# Reshaping a nanobody against a HEAT repeat protein

The target is a HEAT repeat-containing protein from Micromonospora humi, possibly just one domain of it. The site is a mostly helical surface that mixes charged residues with small or nonpolar ones.

Target sequence: MRAGAVRGLGLLGVPLDALRSRVDDPDWWVRAAVAGVLATGLRRWPAGRPLLAGLSEDTDATVRATASAALREPDDTR

Starting nanobody: DVQLVESGGGLVQPGGSLRLSCAASGRTLSDYFVGWFRQAPGKEREFVVAITRKGVTVDAVSLEGRFTISRDNAKNTVYLQINSLRPEDTAVYYCASFDRSGGARLDYSEDYDYWGQGTLVTVSS

Backbone model:
């Protein structure tokens, strides 16, 4: 249930603060949903990178894969 | 478990550069997320940069890339390189670390368990 709510927040374009409180959710599928929303919103929320960096070293492989892929997005300034 | 000691602070002129060090003892620092925070007088503690256990680095967007973190595992030390120093960079700079198995927020000071005592950087006006 919490994962669906997180994905809904991303679709509605809610502020990064609403996602930040879910980064440390005990359930991996919630953290994976947060990683997904942050990944799609990086251009909108560049301050999301510190959250994705932490999620890229999460205990769950799906969370890690989602966050790591987002951090590899091309950026000429990198 | 891990003790952190910052060094390298001091008085510098605008436009200069400075490298701060954070030496760790008690545990291997590469097992931790490590971040630099700063606190200017009368202001809240502010995220500067961080490095993950695997070496991914992130910085505060507002600082415009002037701050770079690096790690030397052989010396169990993390560095903060500060370039193009401005008077507003005057602050006490803190090194901090934590190790969390999930839900790490590298820009969130309340997630950090171990803190150094801080080193003062003063940029002349």
């Amino acid at each position: 249930m919490r994962a669906g709510a997180v994905r809904g927040l991303g679709l509605l374009g809610v502020p990064l603060d609403a996602l930040r409180s879910r980064v440390d959710d005990p359930d991996w599928w919630v953290r994976a949903a947060v990683a997904g929303v942050l990944a799609t919103g990086l251009r909108r929320w560049p301050a999301g990178r510190p959250l994705l960096a932490g999620l890229s070293e999460d205990t769950d492989a799906t969370v890690r894969a989602t966050a790591s892929a987002a951090l590899r997005e091309p950026d000429d300034t990198r | 478990d891990v003790q952190l000691v910052e060094s390298g602070g001091g008085l510098v002129q605008p436009g200069g550069s400075l490298r701060l060090s954070c030496a760790a003892s008690g545990r291997t620092l590469s097992d931790y997320f490590v971040g630099w925070f700063r606190q200017a007088p009368g202001k809240e503690r502010e995220f500067v940069v961080a490095i993950t256990r695997k070496g991914v680095t992130v910085d505060a967007v507002s600082l415009e890339g002037r701050f770079t973190i690096s790690r030397d595992n052989a010396k169990n030390t993390v560095y903060l390189q500060i370039n193009s120093l401005r008077p507003e960079d005057t602050a006490v700079y803190y090194c901090a670390s934590f190790d969390r198995s999930g839900g790490a927020r590298l820009d969130y000071s309340e997630d950090y368990d171990y803190w150094g005592q801080g080193t003062l950087v003063t940029v002349s006006s």

Numbering is sequential along each chain rather than following an antibody scheme. All structures and binding effects here are computed, not measured.

## R to K at position 100, R to N at 105

What happens when binder R100, which grazes target D24, changes along with R105, which salt-bridges D24 and touches R20, V23 and L51?

Predicted affinity decreases. K100 takes over the salt bridge and N105 hydrogen-bonds to target R20, but this may not repay the lost packing of the long arginine.

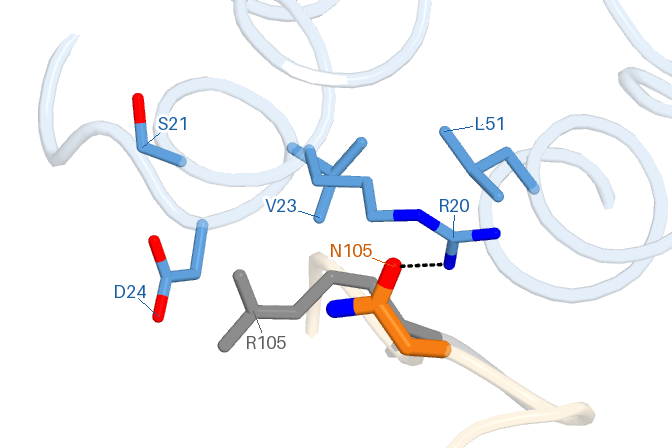
R to N at position 105 near target R20, V23 and D24, with the old side chain gray, the new one orange and target residues blue. Only one of the repeated predictions is pictured each time, with dashes for its possible hydrogen bonds; the description keeps to bonds found in a majority of the models.

## F to A at position 33, R to K at 53, A to Y at 104

Binder F33 and R53 both meet target E57, and A104 rests on G54, so how does this step fare?

It is expected to reduce affinity sharply, and no reliable complex emerges. Alanine probably strips cover from E57, while tyrosine may crowd the helix.

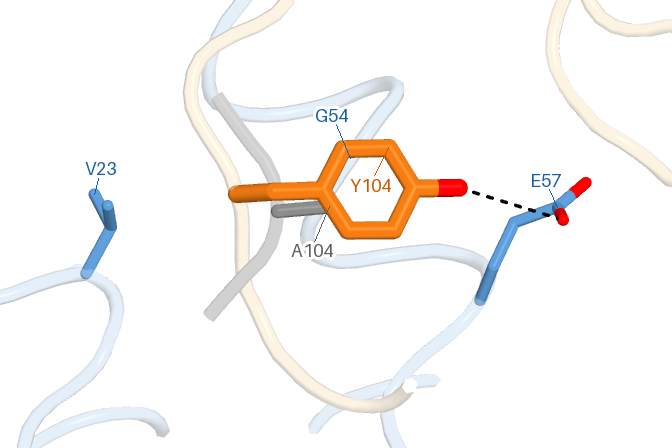
A to Y at position 104 near target V23, G54 and E57.

## R to N at position 53, T to W at 57, L to Y at 106

What if binder R53, paired with target E57, changes alongside T57, which has no steady contact, and L106, which lies against target P50?

Predicted affinity falls steeply, leaving the binding position uncertain. Asparagine cannot form a salt bridge, though either new ring could also be responsible.

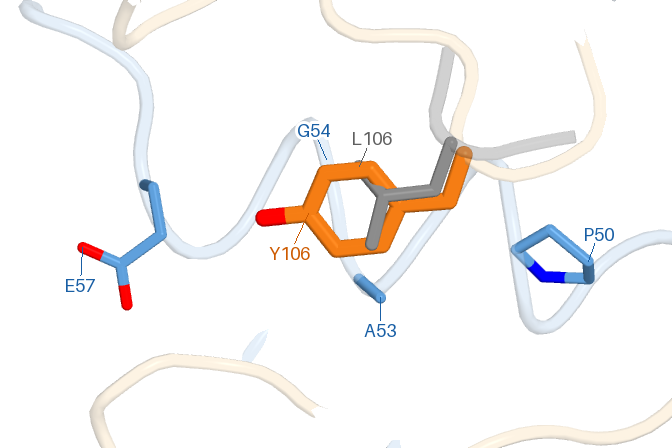
L to Y at position 106 near target P50, A53 and G54.

## R to D at position 53, G to D at 103, L to F at 106

These binder residues contact target E57, D58 and P50, respectively. What do two acids and a ring do here?

They are predicted to impair binding severely, with no dependable placement. Both aspartates would face acidic target residues, making repulsion a likely cause.

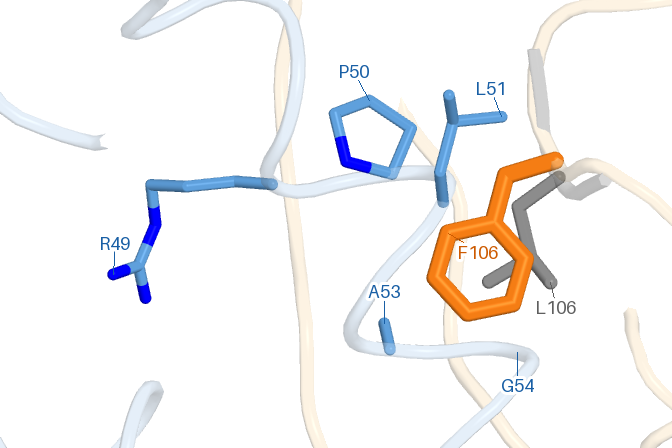
L to F at position 106 near target P50 and A53, overlaid on the earlier design's pose.

## G to R at position 102, D to V at 107

Binder G102 brushes target R31, D58 and T59, while D107 salt-bridges R20 and touches P50. What follows from swapping both?

Predicted affinity decreases. R102 hydrogen-bonds to the target backbone at D24 and D25 but sits near the like-charged R31. V107 keeps only the P50 contact, and binder R105 lets go of D24. Losing two salt bridges probably outweighs the gains.

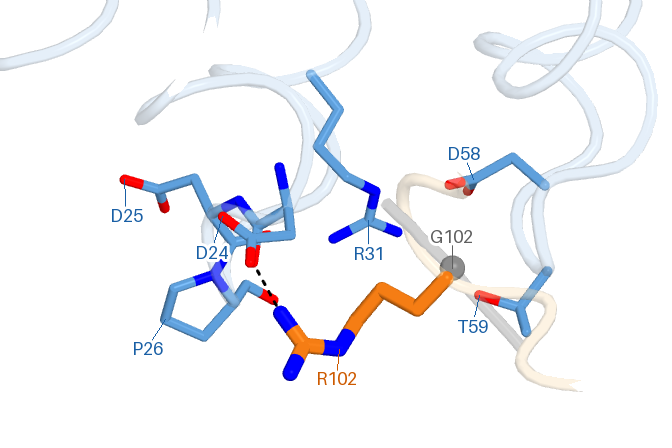
G to R at position 102 near target D24, D25 and R31.

## F to Y at position 33, R to N at 53, S to K at 101

How does the design respond when binder F33 and R53, both against target E57, change with S101, which skims E57 and T59?

A large drop in affinity is predicted, without a trustworthy structure. Removing the arginine's charge is again a suspect, but no swap is tested alone.

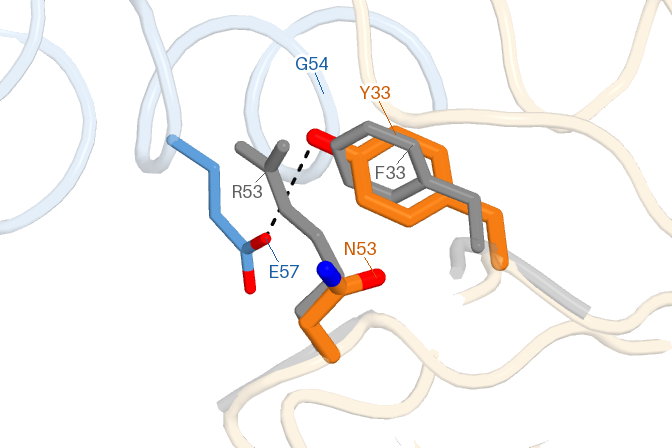
R to N at position 53 and F to Y at 33 near target G54 and E57.

## R to N at position 105, Y to L at 108, D to E at 111

Binder R105 reaches target R20, V23, D24 and L51, whereas Y108 and D111 make no lasting contact. What does this combination do?

It is expected to enhance affinity and becomes the best design so far. N105 hydrogen-bonds to the side chain and backbone of target R20, L108 packs against that arginine, and E111 stays free. Since N105 also appeared in the unfavorable first step, the gain may depend on enclosing R20 together with leucine.

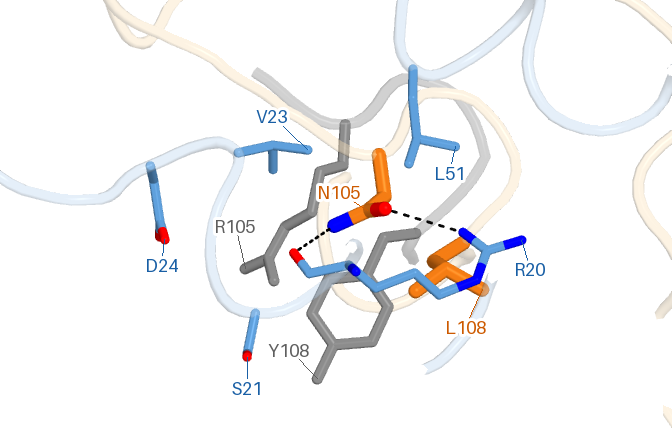
R to N at position 105 and Y to L at 108 near target R20, V23 and D24.

## T to K at position 52, G to L at 102, D to Y at 107

What comes of larger side chains where binder T52 hydrogen-bonds to target E57, G102 lies near D58, and D107 pairs with R20?

Predicted affinity decreases greatly, and the nanobody finds no convincing position. The swaps probably disrupt polar contacts at both ends of the site.

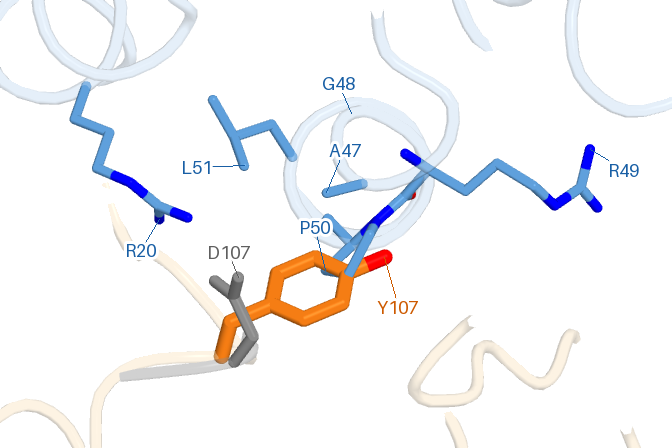
D to Y at position 107 near target R20 and P50, overlaid on the earlier design's pose.

## D to N at position 99, L to Y at 108, E to D at 111

Of these binder residues, only L108 steadily touches the target, at R20. What happens when 108 and 111 revert and 99 loses its charge?

The step is predicted to impair binding greatly. Y108 only grazes target R20, binder L106 slips off target A53, and N99 and D111 remain out of contact. This suggests leucine fits R20 better, although indirect effects of the other swaps are possible.

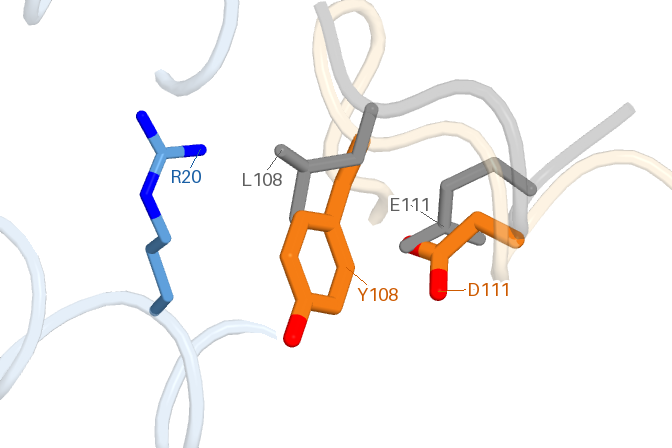
L to Y at position 108 and E to D at 111 near target R20.

## D to F at position 107, L to G at 108

Binder D107 and L108 both engage target R20, so what do phenylalanine and glycine make of it?

Affinity is expected to fall sharply, and the modelled complex is unreliable. R20 would lose both its charge partner and its nonpolar neighbor.

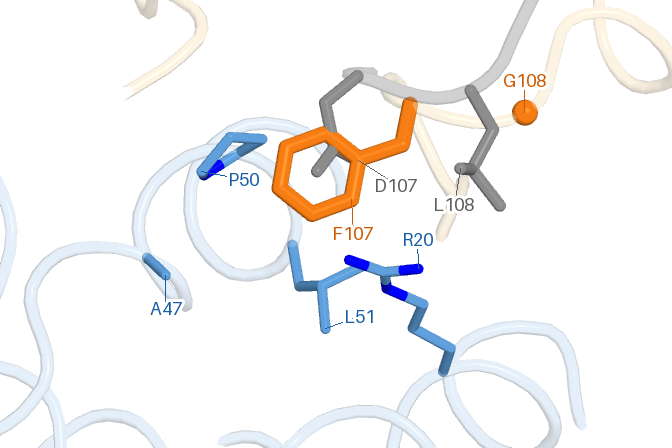
D to F at position 107 and L to G at 108 near target R20 and P50.

## K to I at position 54, S to G at 101, N to Y at 105

Binder K54 contacts target E57 close to the like-charged R64, S101 brushes T59, and N105 bonds to R20. How do their replacements fare?

Predicted affinity drops heavily, with no settled arrangement. Tyrosine may be too large to reproduce asparagine's hydrogen bonds, and isoleucine removes a positive charge beside E57.

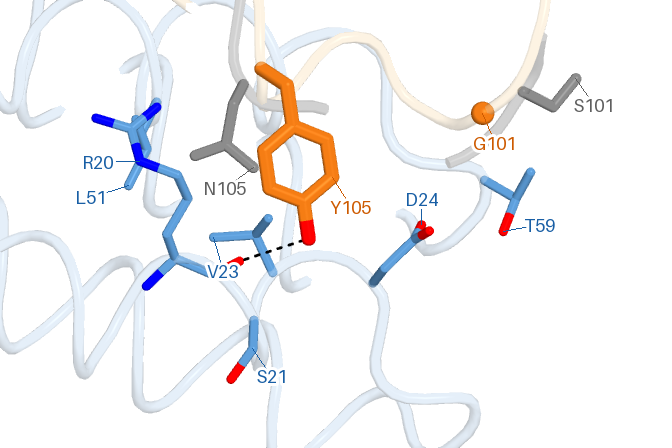
N to Y at position 105 and S to G at 101 near target R20, D24 and T59.

## R to Q at position 53, G to E at 102, D to L at 107

What if binder R53 and D107, which salt-bridge target E57 and R20, turn neutral while G102, near target D58, turns acidic?

A severe loss of affinity is predicted, and no credible placement remains. Both salt bridges become impossible, and glutamate may repel D58.

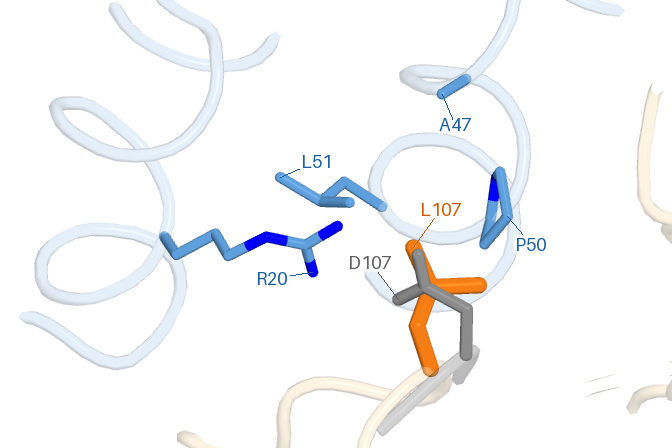
D to L at position 107 near target R20 and P50, overlaid on the earlier design's pose.

## F to D at position 33, A to V at 104, N to V at 105

Binder F33 leans on target E57, A104 lightly meets V23 and L51, and N105 bonds to R20. What does this trio of swaps bring?

It is expected to reduce affinity markedly, leaving the geometry unresolved. Aspartate would confront the acidic E57, and a valine side chain cannot hydrogen-bond to R20.

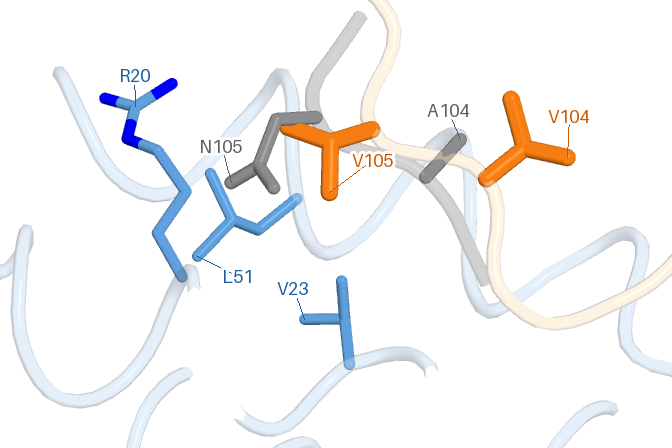
N to V at position 105 and A to V at 104 near target R20, V23 and L51.

## S to R at position 101, L to V at 106

Binder S101 skims target T59, and L106 sits on P50 and A53. What happens when one grows and the other shrinks?

Predicted affinity increases, making this the best design so far. R101 still only skims T59, V106 keeps both contacts, and binder F33 now reaches target G54. Valine may let the helix settle closer, or arginine may suit the nearby acids; the contacts do not settle which.

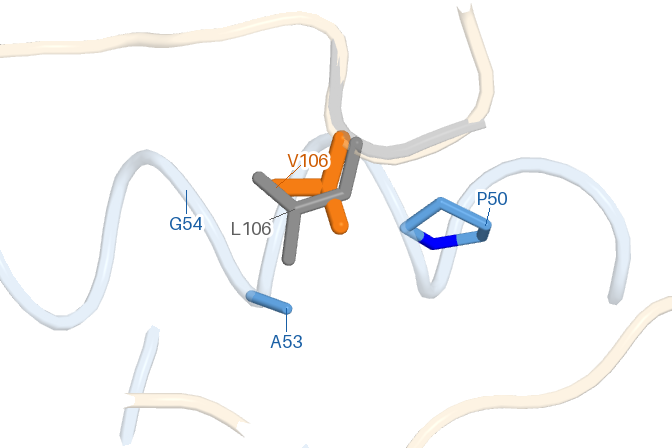
L to V at position 106 near target P50, A53 and G54.

## R to K at position 53, A to M at 104

Binder R53 salt-bridges target E57, and A104 lightly touches V23, P50, L51 and G54. How do lysine and methionine compare?

They are predicted to impair binding. K53 keeps the backbone hydrogen bond to E57 but loses the salt bridge, and M104 adds no firm contact. Although binder R101 gains a bond to the backbone of target D58, charge alone seems insufficient at 53.

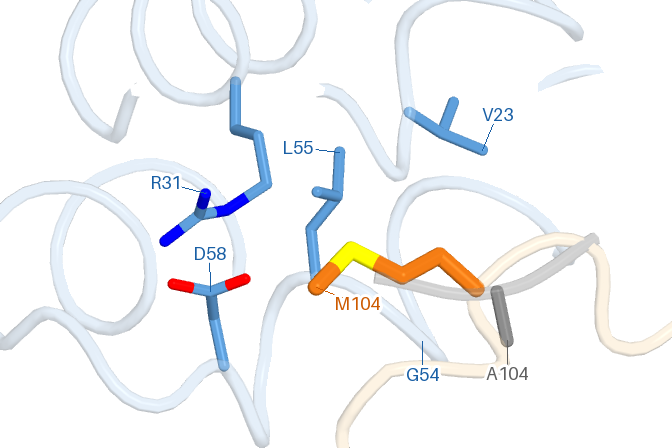
A to M at position 104 near target V23, G54 and L55.

## F to N at position 33, T to N at 52, L to E at 108

What results from replacing binder F33, on target G54 and E57, T52, on A53 and E57, and L108, on R20?

Predicted affinity decreases steeply, with no dependable structure. Glutamate might attract R20, but all three swaps give up nonpolar surface that probably supports the fit.

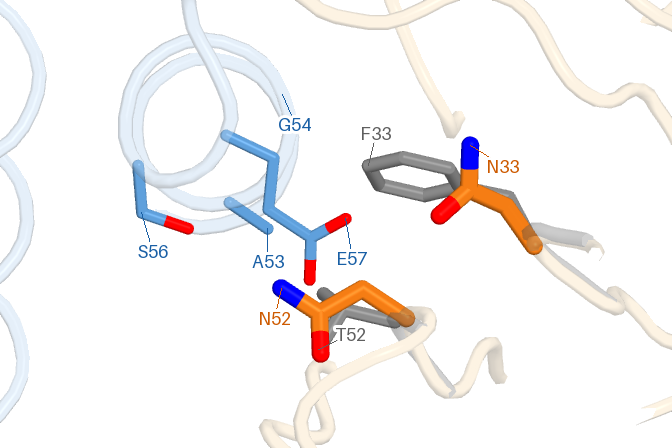
T to N at position 52 and F to N at 33 near target A53, G54 and E57, overlaid on the earlier design's pose.

## V to K at position 56, D to N at 99

Binder V56 only grazes target L71, and D99 has no steady partner. Does changing their charge matter?

Predicted affinity is essentially unchanged, so neither swap is kept. Both positions stay peripheral. This hints that N99 was not the main cause of the earlier drop when 108 and 111 reverted.

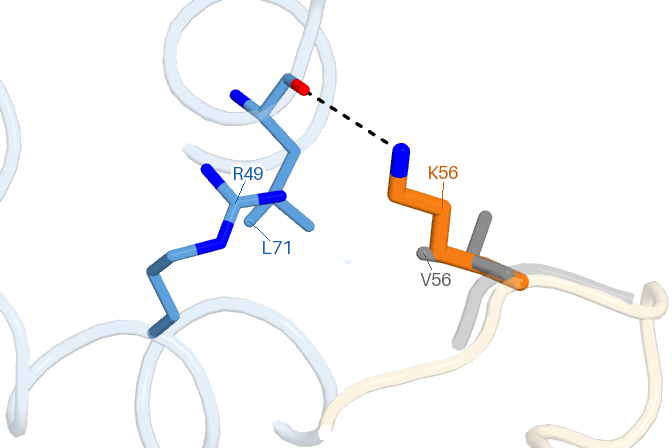
V to K at position 56 near target R49 and L71.

## G to F at position 102, G to V at 103, N to S at 105

Binder G102 lies near target D58, G103 bonds to it through its backbone, and N105 holds R20. What do these swaps do?

They are expected to reduce affinity greatly, and no reliable complex forms in the prediction. Replacing both glycines may distort CDR3, while serine may fall short of R20.

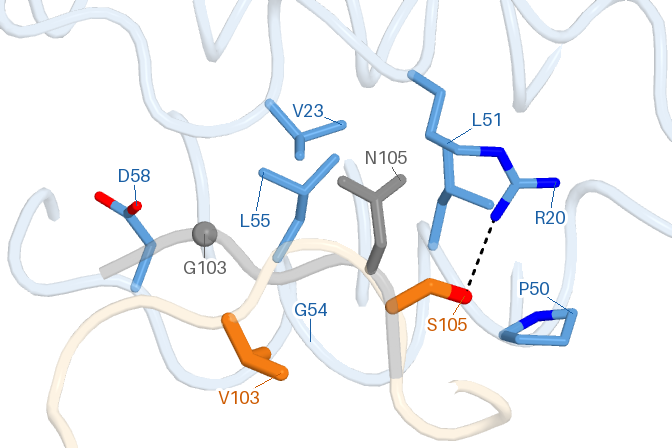
N to S at position 105 and G to V at 103 near target R20, G54 and D58.

## What does this target want from a binder?

The best design overall carries R101, N105, V106, L108 and E111. It is predicted to bind far better than the start, with moderate confidence in its interface.

Final sequence: DVQLVESGGGLVQPGGSLRLSCAASGRTLSDYFVGWFRQAPGKEREFVVAITRKGVTVDAVSLEGRFTISRDNAKNTVYLQINSLRPEDTAVYYCASFDRRGGANVDLSEEYDYWGQGTLVTVSS

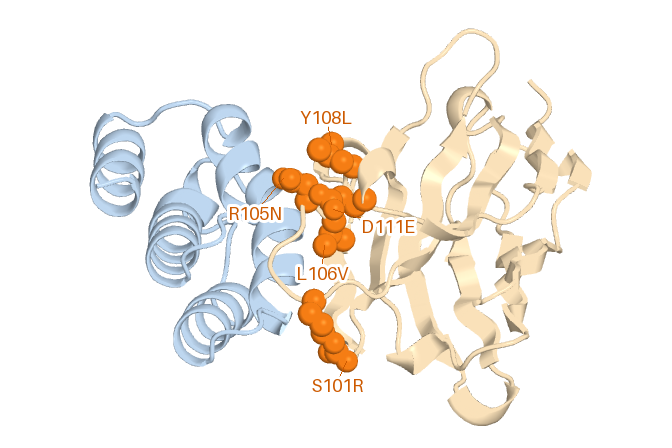
The final complex, with the target pale blue, the binder pale orange and side chains changed from the start as orange spheres.

The predictions favor two polar anchors. Target E57 is held by arginine at binder position 53, hydrogen bonds from T52 and the K54 backbone, and the ring of F33. Target R20 is enclosed by a hydrogen-bonding asparagine at 105, an acid at 107 and a nonpolar leucine at 108. Between them, compact valines at binder positions 58 and 106 cover target P50 and A53, while binder G103 bonds to target D58.

The predictions argue against removing either salt bridge, placing acids beside target E57 or D58, and adding bulk at binder positions 102 to 104 or rings at 106. Because every step combines swaps, these preferences for single positions remain inferences.